Side-chain replacements in a nanobody against a bacterial STAS domain

The target, a bacterial STAS domain-containing protein: MNKPVECHIRVDPPWLMINPVGYFAEALGKKLTESVKAVNLQGLKYVIFDFSEAPVVNSNGLAALIDICENLQDTHHLEIGFCKMSNLVLEAFQIAGMNQVGTLFATVEEAKAYFGS

The starting nanobody (VHH): QVQLQESGGGLVQAGGSLRLSCAASGTLLRIYNVGWYRQAPGKEREFVATIDRRGKTDYADSVKGRFTISRDNAKNTVYLQMNSLKPEDTAVYYCAVTLFAGTRNEKDYLYWGQGTQVTVSS

Backbone model:
């Protein structure tokens, strides 16, 4: 039984806060892509992903996440932080080299301190 | 299996310098953020310095300006240059690796070296 997928976005300049909810696979990846396209990115410098409600990811979800992050970095010059990953997500991120896509943090507070310094 | 080995410790007079090395085997250090910690007798282990994958550094207030962390990914090694050493710097120094940036929390660190003794005499 799968929970519905959601993507909660909060704009708090200079921060874009993204909280994906559910199994991070193709459906959540599409939801994330659509949700990010709807955001006015003017005045933002940082994107923080909070994975506390997305405890599992697959390769399709990772591919979507990479594509979104590369667009945010290349087109909009935003720096990317990934926070509060489960052990499973962290292992998948390690294998996929996600620390070359963005910066990994244990907490949102540490991400904000890192980028704000 | 990932192993970290510190070297370069020893006995030095106050005001002197030492350079510690942390060499890794079983992994590439370039995929990790690296930290140095130290533990004096009868005290808890404390944060000294960290360097992330991009070269951003952080230092404990007690060593800022005197210690410099650096990395040489080609040699799979991280260094801690310690200048203007004080008797209070006497401790066993440990290197450790984490996937997380910007953390001083030793519980976030995955692998630890066995430590190297630094003794600073007055």
């Amino acid at each position: 039984m799968n929970k519905p997928v959601e993507c909660h976005i909060r704009v708090d300049p200079p921060w874009l806060m993204i909280n994906p909810v559910g199994y991070f696979a193709e459906a959540l990846g599409k939801k994330l892509t659509e949700s990010v396209k709807a955001v006015n990115l003017q005045g933002l410098k940082y994107v923080i992903f909070d994975f506390s409600e997305a405890p599992v990811v697959n390769s399709n979800g990772l591919a979507a996440l990479i594509d979104i992050c590369e667009n945010l970095q290349d087109t909009h010059h935003l720096e990317i932080g990934f926070c509060k990953m489960s052990n499973l997500v962290l292992e998948a991120f390690q294998i996929a080299g996600m620390n070359q896509v963005g910066t990994l943090f244990a907490t949102v507070e540490e991400a904000k301190a890192y980028f704000g310094s | 299996q990932v192993q970290l080995q510190e070297s370069g410790g020893g006995l030095v007079q106050a005001g002197g310098s030492l350079r510690l090395s942390c060499a890794a085997s079983g992994t590439l250090l370039r995929i990790y953020n690296v930290g140095w910690y130290r533990q004096a007798p009868g005290k808890e282990r404390e944060f000294v310095a960290t360097i992330d994958r991009r070269g951003k550094t952080d230092y404990a207030d007690s060593v800022k300006g005197r210690f410099t962390i650096s990395r040489d990914n080609a040699k799979n090694t991280v260094y801690l240059q310690m200048n203007s050493l004080k008797p209070e710097d006497t401790a066993v120094y440990y290197c450790a690796v984490t996937l997380f940036a910007g953390t001083r929390n030793e519980k976030d660190y995955l692998y630890w070296g066995q430590g190297t003794q630094v003794t600073v005499s007055s």

The site combines target helices bearing Leu90, Gln94, Asn99, Glu110 and Tyr114, a strand running from Thr103 to Phe105, and loop residues such as Ala106 and Ser117. All three of the binder's complementarity-determining loops (CDRs) reach it, and the binder's Ala101 in CDR3 forms a backbone hydrogen bond with the strand at target Leu104. Residues are numbered sequentially along each chain, not by an antibody scheme. Every structure and binding effect described here is computed, and none is measured.

The first design combines Ile31→Leu in CDR1 with Leu99→Thr in CDR3. Ile31 makes a backbone hydrogen bond with target Asn99, and Leu99 rests against target Leu90 and Gln94. If we introduce both replacements, what we see is far looser predicted binding. No reliable pose emerges. A short, polar threonine may cover Leu90 poorly, but the two effects cannot be separated, and the starting design stands.

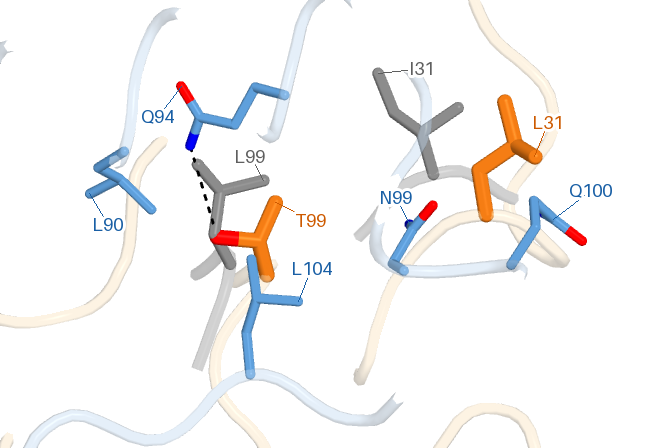
Leu99→Thr and Ile31→Leu near target Leu90, Gln94 and Asn99, with old side chains in gray, new ones in orange and target residues in blue. These views use one predicted model apiece and draw its polar contacts as dashes; the text counts only contacts that most of the models share.

The next design carries Thr103→Tyr in the binder's CDR3, where the threonine grazes target Glu110. As long as this replacement is included, the binder is predicted to fall far short of the starting design. It cannot be placed on the target with confidence. A bulky ring may not fit where the small threonine does, and the threonine stays.

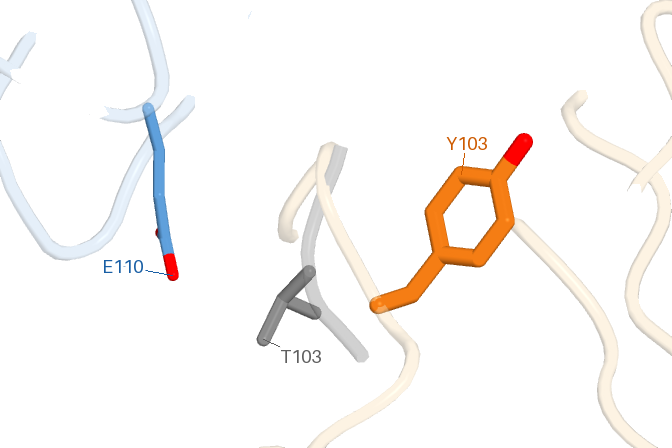
The binder's Thr103→Tyr beside target Glu110.

Three replacements then come together: Leu28→Ser, Asp52→Ser and Asp108→Asn. Leu28 in CDR1 has no lasting target contact, Asp52 in CDR2 packs against and hydrogen-bonds to target Tyr114, and Asp108 in CDR3 lies near the like charge of target Glu110. With these in place, the modelled binder engages the target better than the starting design does, and all three are carried forward.

Ser28 remains out of contact, Ser52 keeps both interactions with Tyr114, and Asn108 lightly brushes target Ala106 and Glu110. The binder's Thr103 gains a hydrogen bond to Glu110, while Ile31 loses its bond to Asn99. Relief of charge repulsion is a plausible cause, although no replacement can be credited alone.

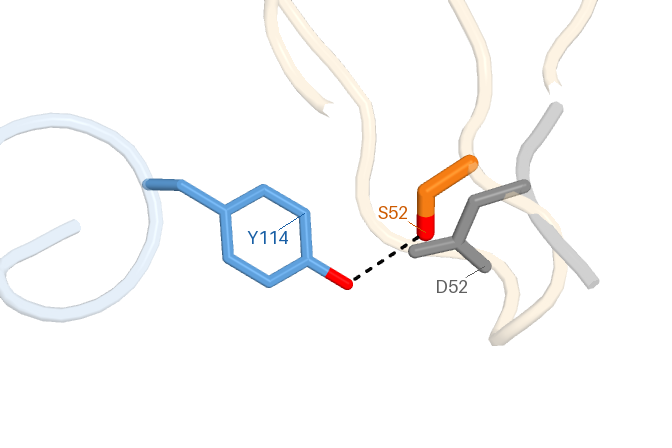
Asp52→Ser beside target Tyr114.

Another design pairs Lys56→Arg in CDR2 with Phe100→Val in CDR3. Lys56 lies against target Tyr114 and hydrogen-bonds to the backbone of Tyr114 and Ser117, while Phe100 packs against target Leu90, Leu104, Phe105 and Ala106. If we introduce the pair, predicted binding is far looser than for the best design so far. The pose becomes uncertain. Valine is probably too small for this hydrophobic patch, though the arginine may also contribute, and neither is kept.

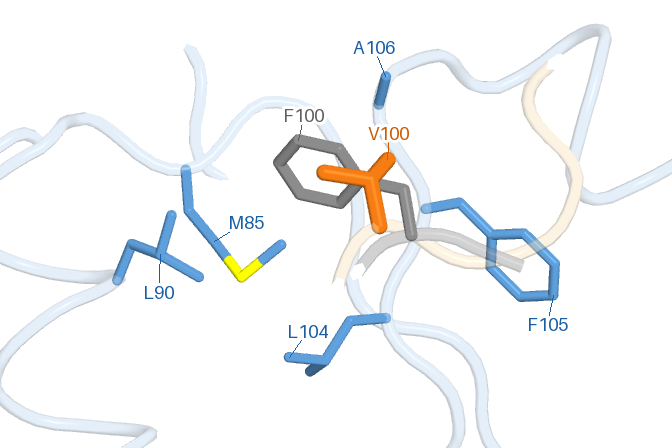
Phe100→Val, overlaid on the earlier design's pose, with target Leu90, Leu104, Phe105 and Ala106.

Ile31→Val shortens a CDR1 residue that now only skims target Asn99. As long as it is included, the binder is expected to outbind the best design so far, so the valine is retained. It touches Asn99 just as lightly, and the contacts do not explain the gain.

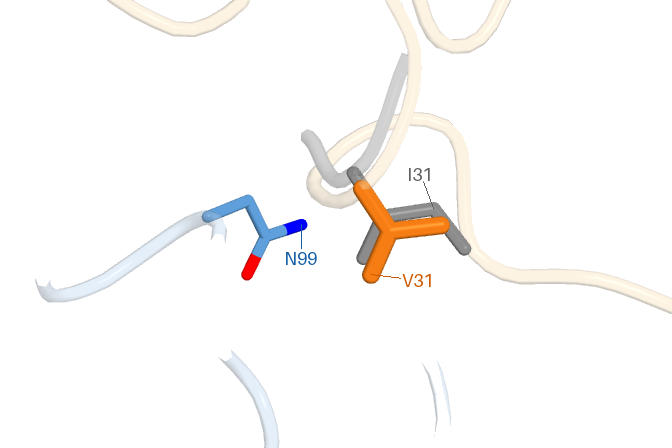
Ile31→Val next to target Asn99.

Phe100→Leu puts an aliphatic side chain in place of the ring that meets target Leu90, Leu104, Phe105 and Ala106. With leucine in place, the target is predicted to be engaged less well than by the best design so far. Leu100 keeps the contacts from Leu104 to Ala106 but no longer packs against Leu90. It probably fills the patch less completely than a broad, flat ring does, and Phe100 stays.

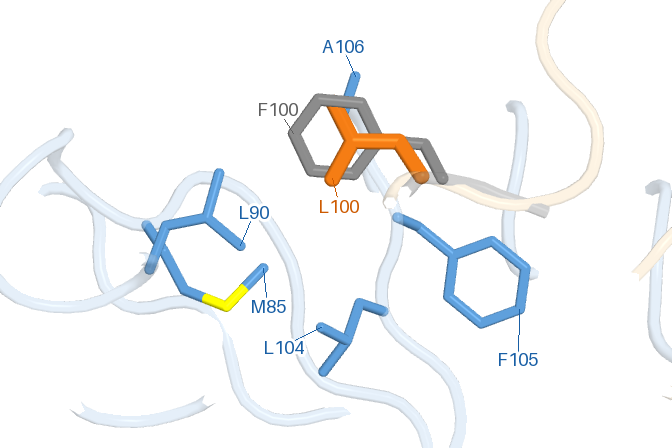
Phe100→Leu among target Met85, Leu90, Leu104, Phe105 and Ala106.

Tyr32→Trp enlarges an aromatic CDR1 residue that makes no consistent contact with the target. If we introduce it, computed binding holds about steady. The tryptophan finds no partner either, which may be why its extra surface makes little difference. The design with Tyr32 remains the reference.

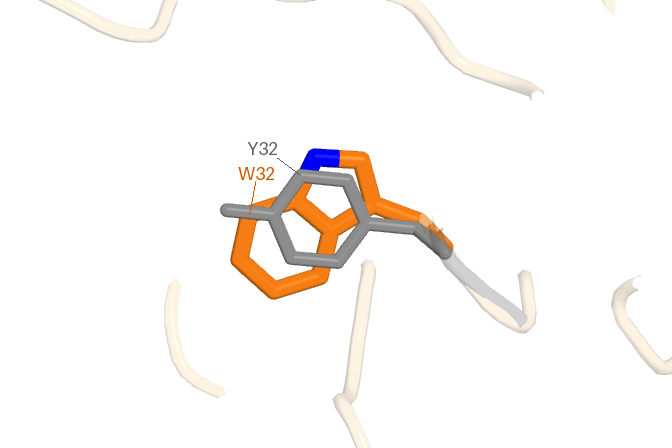
Tyr32→Trp, with no target residue close enough to be drawn.

Arg30→Ser removes a long, positive side chain from CDR1, again at a position without stable target contact. As long as the serine is included, the binder is predicted to outbind the best design so far, and the replacement is carried forward. Ser30 also stays clear of the target, so any effect is presumably indirect, perhaps through loop shape or overall charge.

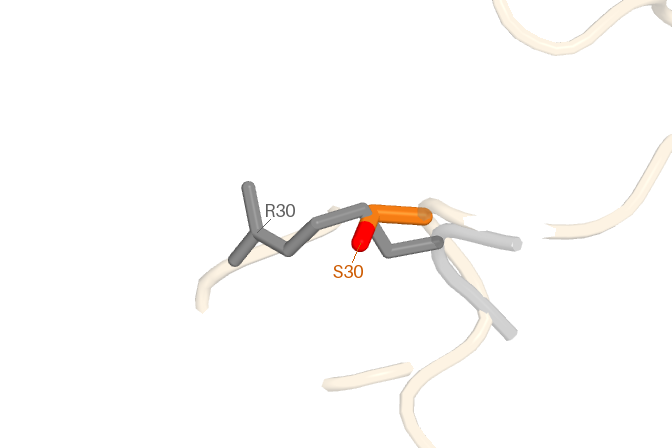
Arg30→Ser, with no target residue near enough to appear.

Phe100→Leu is now made in the binder carrying Ser30, where the ring still contacts target Leu90, Leu104, Phe105 and Ala106. With it in place, the modelled binder engages the target far worse than the best design so far. Contact with Leu90 is again lost, consistent with an underfilled patch, although the contacts do not show why the penalty is larger here. Phenylalanine is kept.

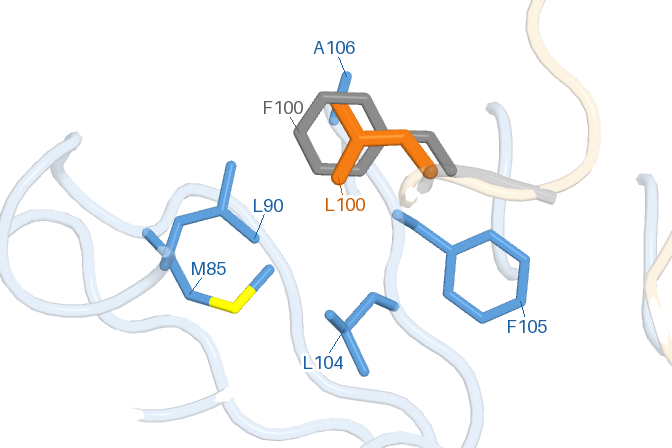
Phe100→Leu in the Ser30 binder, with target Leu90, Leu104, Phe105 and Ala106.

Gly102→Asn adds a side chain to the binder's CDR3 where the glycine makes only glancing contact with target Glu110 and Tyr114. If we introduce it, what we see is far looser predicted binding. The model finds no dependable pose. There may be no room for a side chain here, or the loop may need a backbone shape that glycine adopts most easily. The glycine remains.

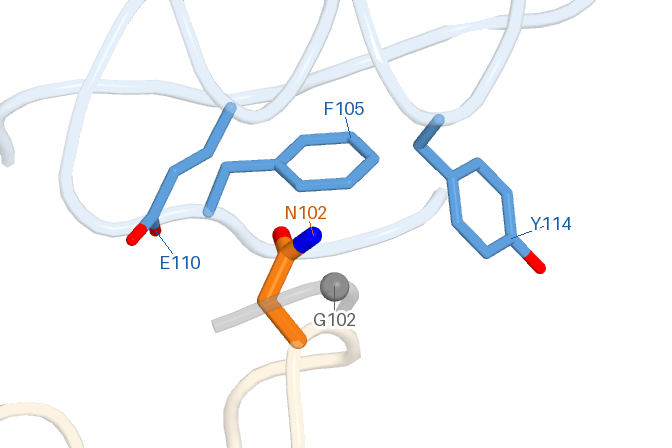
The binder's Gly102→Asn near target Phe105, Glu110 and Tyr114.

Phe100→Ile presents a different hydrophobic shape to the ring's partners, target Leu90, Leu104, Phe105 and Ala106. As long as isoleucine is included, the binder is expected to underperform the best design so far by a wide margin, and it is set aside. Its placement on the target is unresolved. Like valine, isoleucine branches close to the backbone and lacks the ring's reach, which suggests that hydrophobicity alone is not enough.

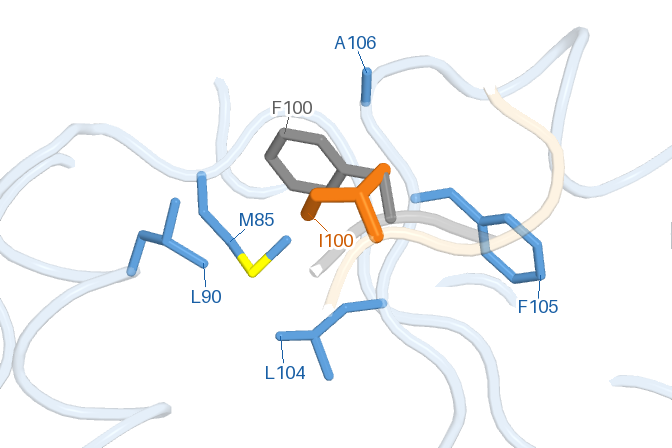
Phe100→Ile with target Met85, Leu90, Leu104, Phe105 and Ala106.

The following design joins Ser28→Thr, Lys56→Arg and Phe100→Leu. Ser28 has no regular target contact, Lys56 packs against target Tyr114 and hydrogen-bonds to its backbone and to Ser117, and Phe100 covers the hydrophobic patch. With all three in place, predicted engagement is far worse than for the best design so far, and none is retained.

Thr28 stays out of contact. Arg56 keeps the Tyr114 interactions and gains a salt bridge with target Glu79, but loses the bonds to Ser117. Leu100 this time touches all the ring's partners, including Leu90. The loss cannot be assigned to one replacement, but it shows that a new salt bridge and a preserved set of neighbours need not mean a better design.

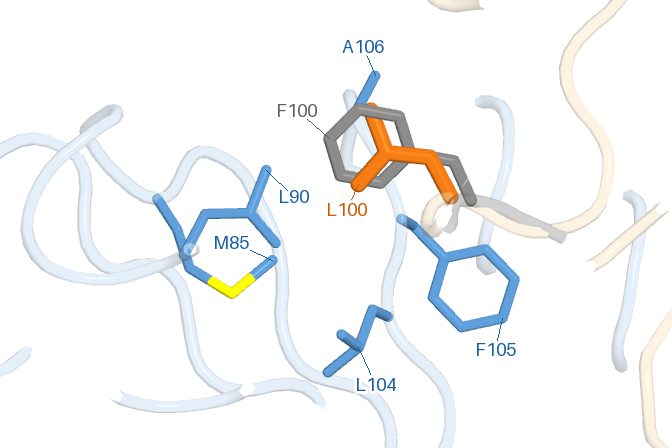
Phe100→Leu, as part of the triple replacement, with target Leu90, Leu104, Phe105 and Ala106.

Leu99→Gly and Gly102→Ala alter the binder's CDR3 together. Leu99 packs against target Leu90 and Gln94, and Gly102 just reaches target Glu110 and Tyr114. If we introduce both, computed binding is far looser, and both are dropped. No trustworthy pose is obtained. Removing the leucine side chain would forfeit its packing, while even a methyl group might crowd position 102, so either could be responsible.

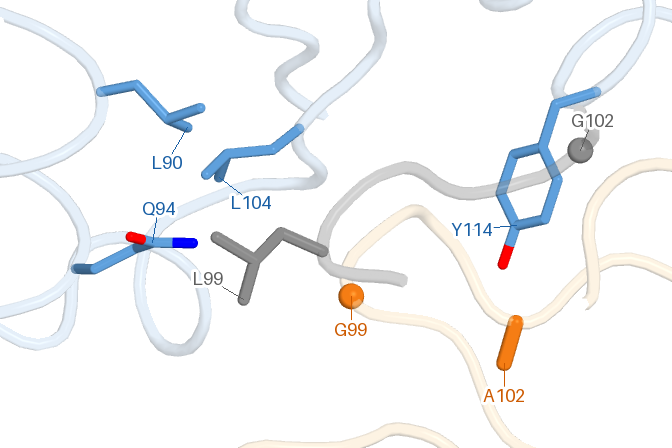
The binder's Leu99→Gly and Gly102→Ala near target Leu90, Gln94, Leu104 and Tyr114.

Arg53→Met in CDR2 comes with Asn108→Gly in CDR3. Arg53 lies against target Asn99 and hydrogen-bonds to its backbone, whereas Asn108 only brushes target Ala106 and Glu110. As long as this pair is included, the binder is predicted to outbind the best design so far, and both are carried forward.

Met53 keeps the packing against Asn99 without the hydrogen bond, and Gly108 makes no persistent contact. The binder's Arg54 gains a hydrogen bond to the backbone of target Gly102. Methionine may preserve the useful nonpolar part of the arginine while letting its neighbour settle, but the share of each replacement is unknown.

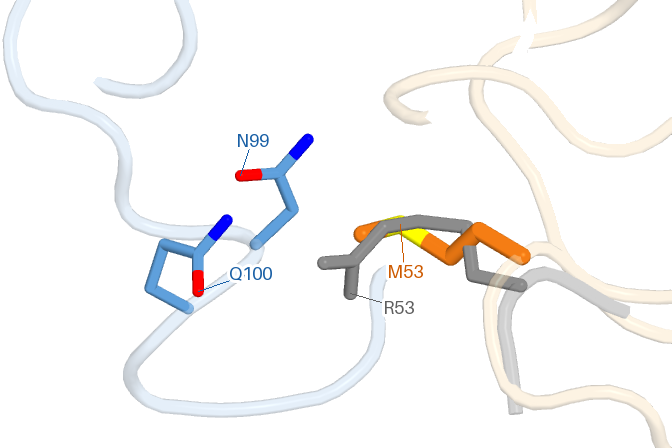
Arg53→Met beside target Asn99 and Gln100.

Lys56→Tyr places a ring where the lysine packs against target Tyr114 and hydrogen-bonds to its backbone and to Ser117. With tyrosine in place, the target is predicted to be engaged far worse than by the best design so far, so the lysine stays. Tyr56 packs against both residues but hydrogen-bonds to neither, and Arg54 loses its bond to target Gly102. Ser117 ends the target chain, and this polar terminus probably suits a flexible side chain tipped with an amine.

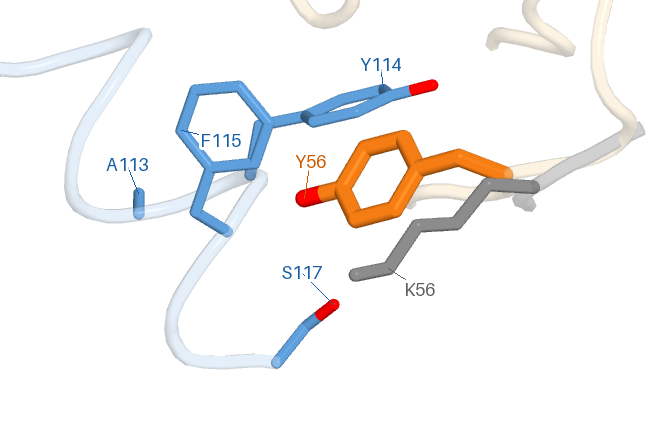
Lys56→Tyr near target Ala113, Tyr114, Phe115 and Ser117.

Phe100→Leu is also made in the binder carrying Met53 and Gly108, whose ring has the same partners, target Leu90, Leu104, Phe105 and Ala106. If we introduce it, what we see is looser predicted binding, and the leucine is not kept. Packing against Leu90 disappears once more, supporting the inference that leucine fills this patch less well.

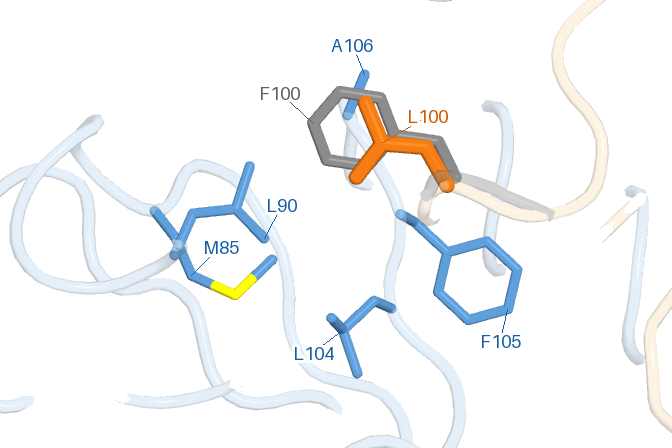
Phe100→Leu in the Met53 and Gly108 binder, with target Leu90, Leu104, Phe105 and Ala106.

The best design overall carries Leu28→Ser, Arg30→Ser, Ile31→Val, Asp52→Ser, Arg53→Met and Asp108→Gly, the last by way of asparagine. Its interface is modelled with confidence, and it is predicted to bind far better than the starting design.

Its sequence: QVQLQESGGGLVQAGGSLRLSCAASGTSLSVYNVGWYRQAPGKEREFVATISMRGKTDYADSVKGRFTISRDNAKNTVYLQMNSLKPEDTAVYYCAVTLFAGTRNEKGYLYWGQGTQVTVSS

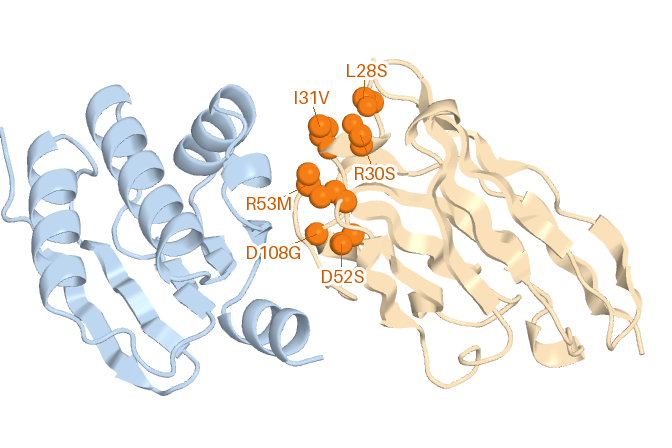
The whole final complex, with the target in pale blue, the binder in pale orange and the side chains that differ from the start as orange spheres.

The predictions favor a binder whose CDR3 covers the target's hydrophobic patch, with an aromatic Phe100 against Leu90, Leu104, Phe105 and Ala106. The binder's Leu99 packs beside it, and its Ala101 holds the backbone bond to target Leu104, although neither was varied alone. They also favor glycine at binder position 102 and a small threonine at 103, which hydrogen-bonds to target Glu110. The better designs have no negative charge at binder position 108, close to that glutamate.

In CDR2, the favored arrangement has Ser52 against target Tyr114, Met53 against target Asn99, Arg54 hydrogen-bonded to target Asn99, Gly102 and Thr103, and Lys56 hydrogen-bonded to target Tyr114 and Ser117. CDR1 contributes little direct contact, yet the smaller Ser30 and Val31 are preferred. The predictions argue against aliphatic substitutes for Phe100, added bulk at binder positions 102 and 103, and trading the hydrogen bonds of Lys56 for aromatic packing.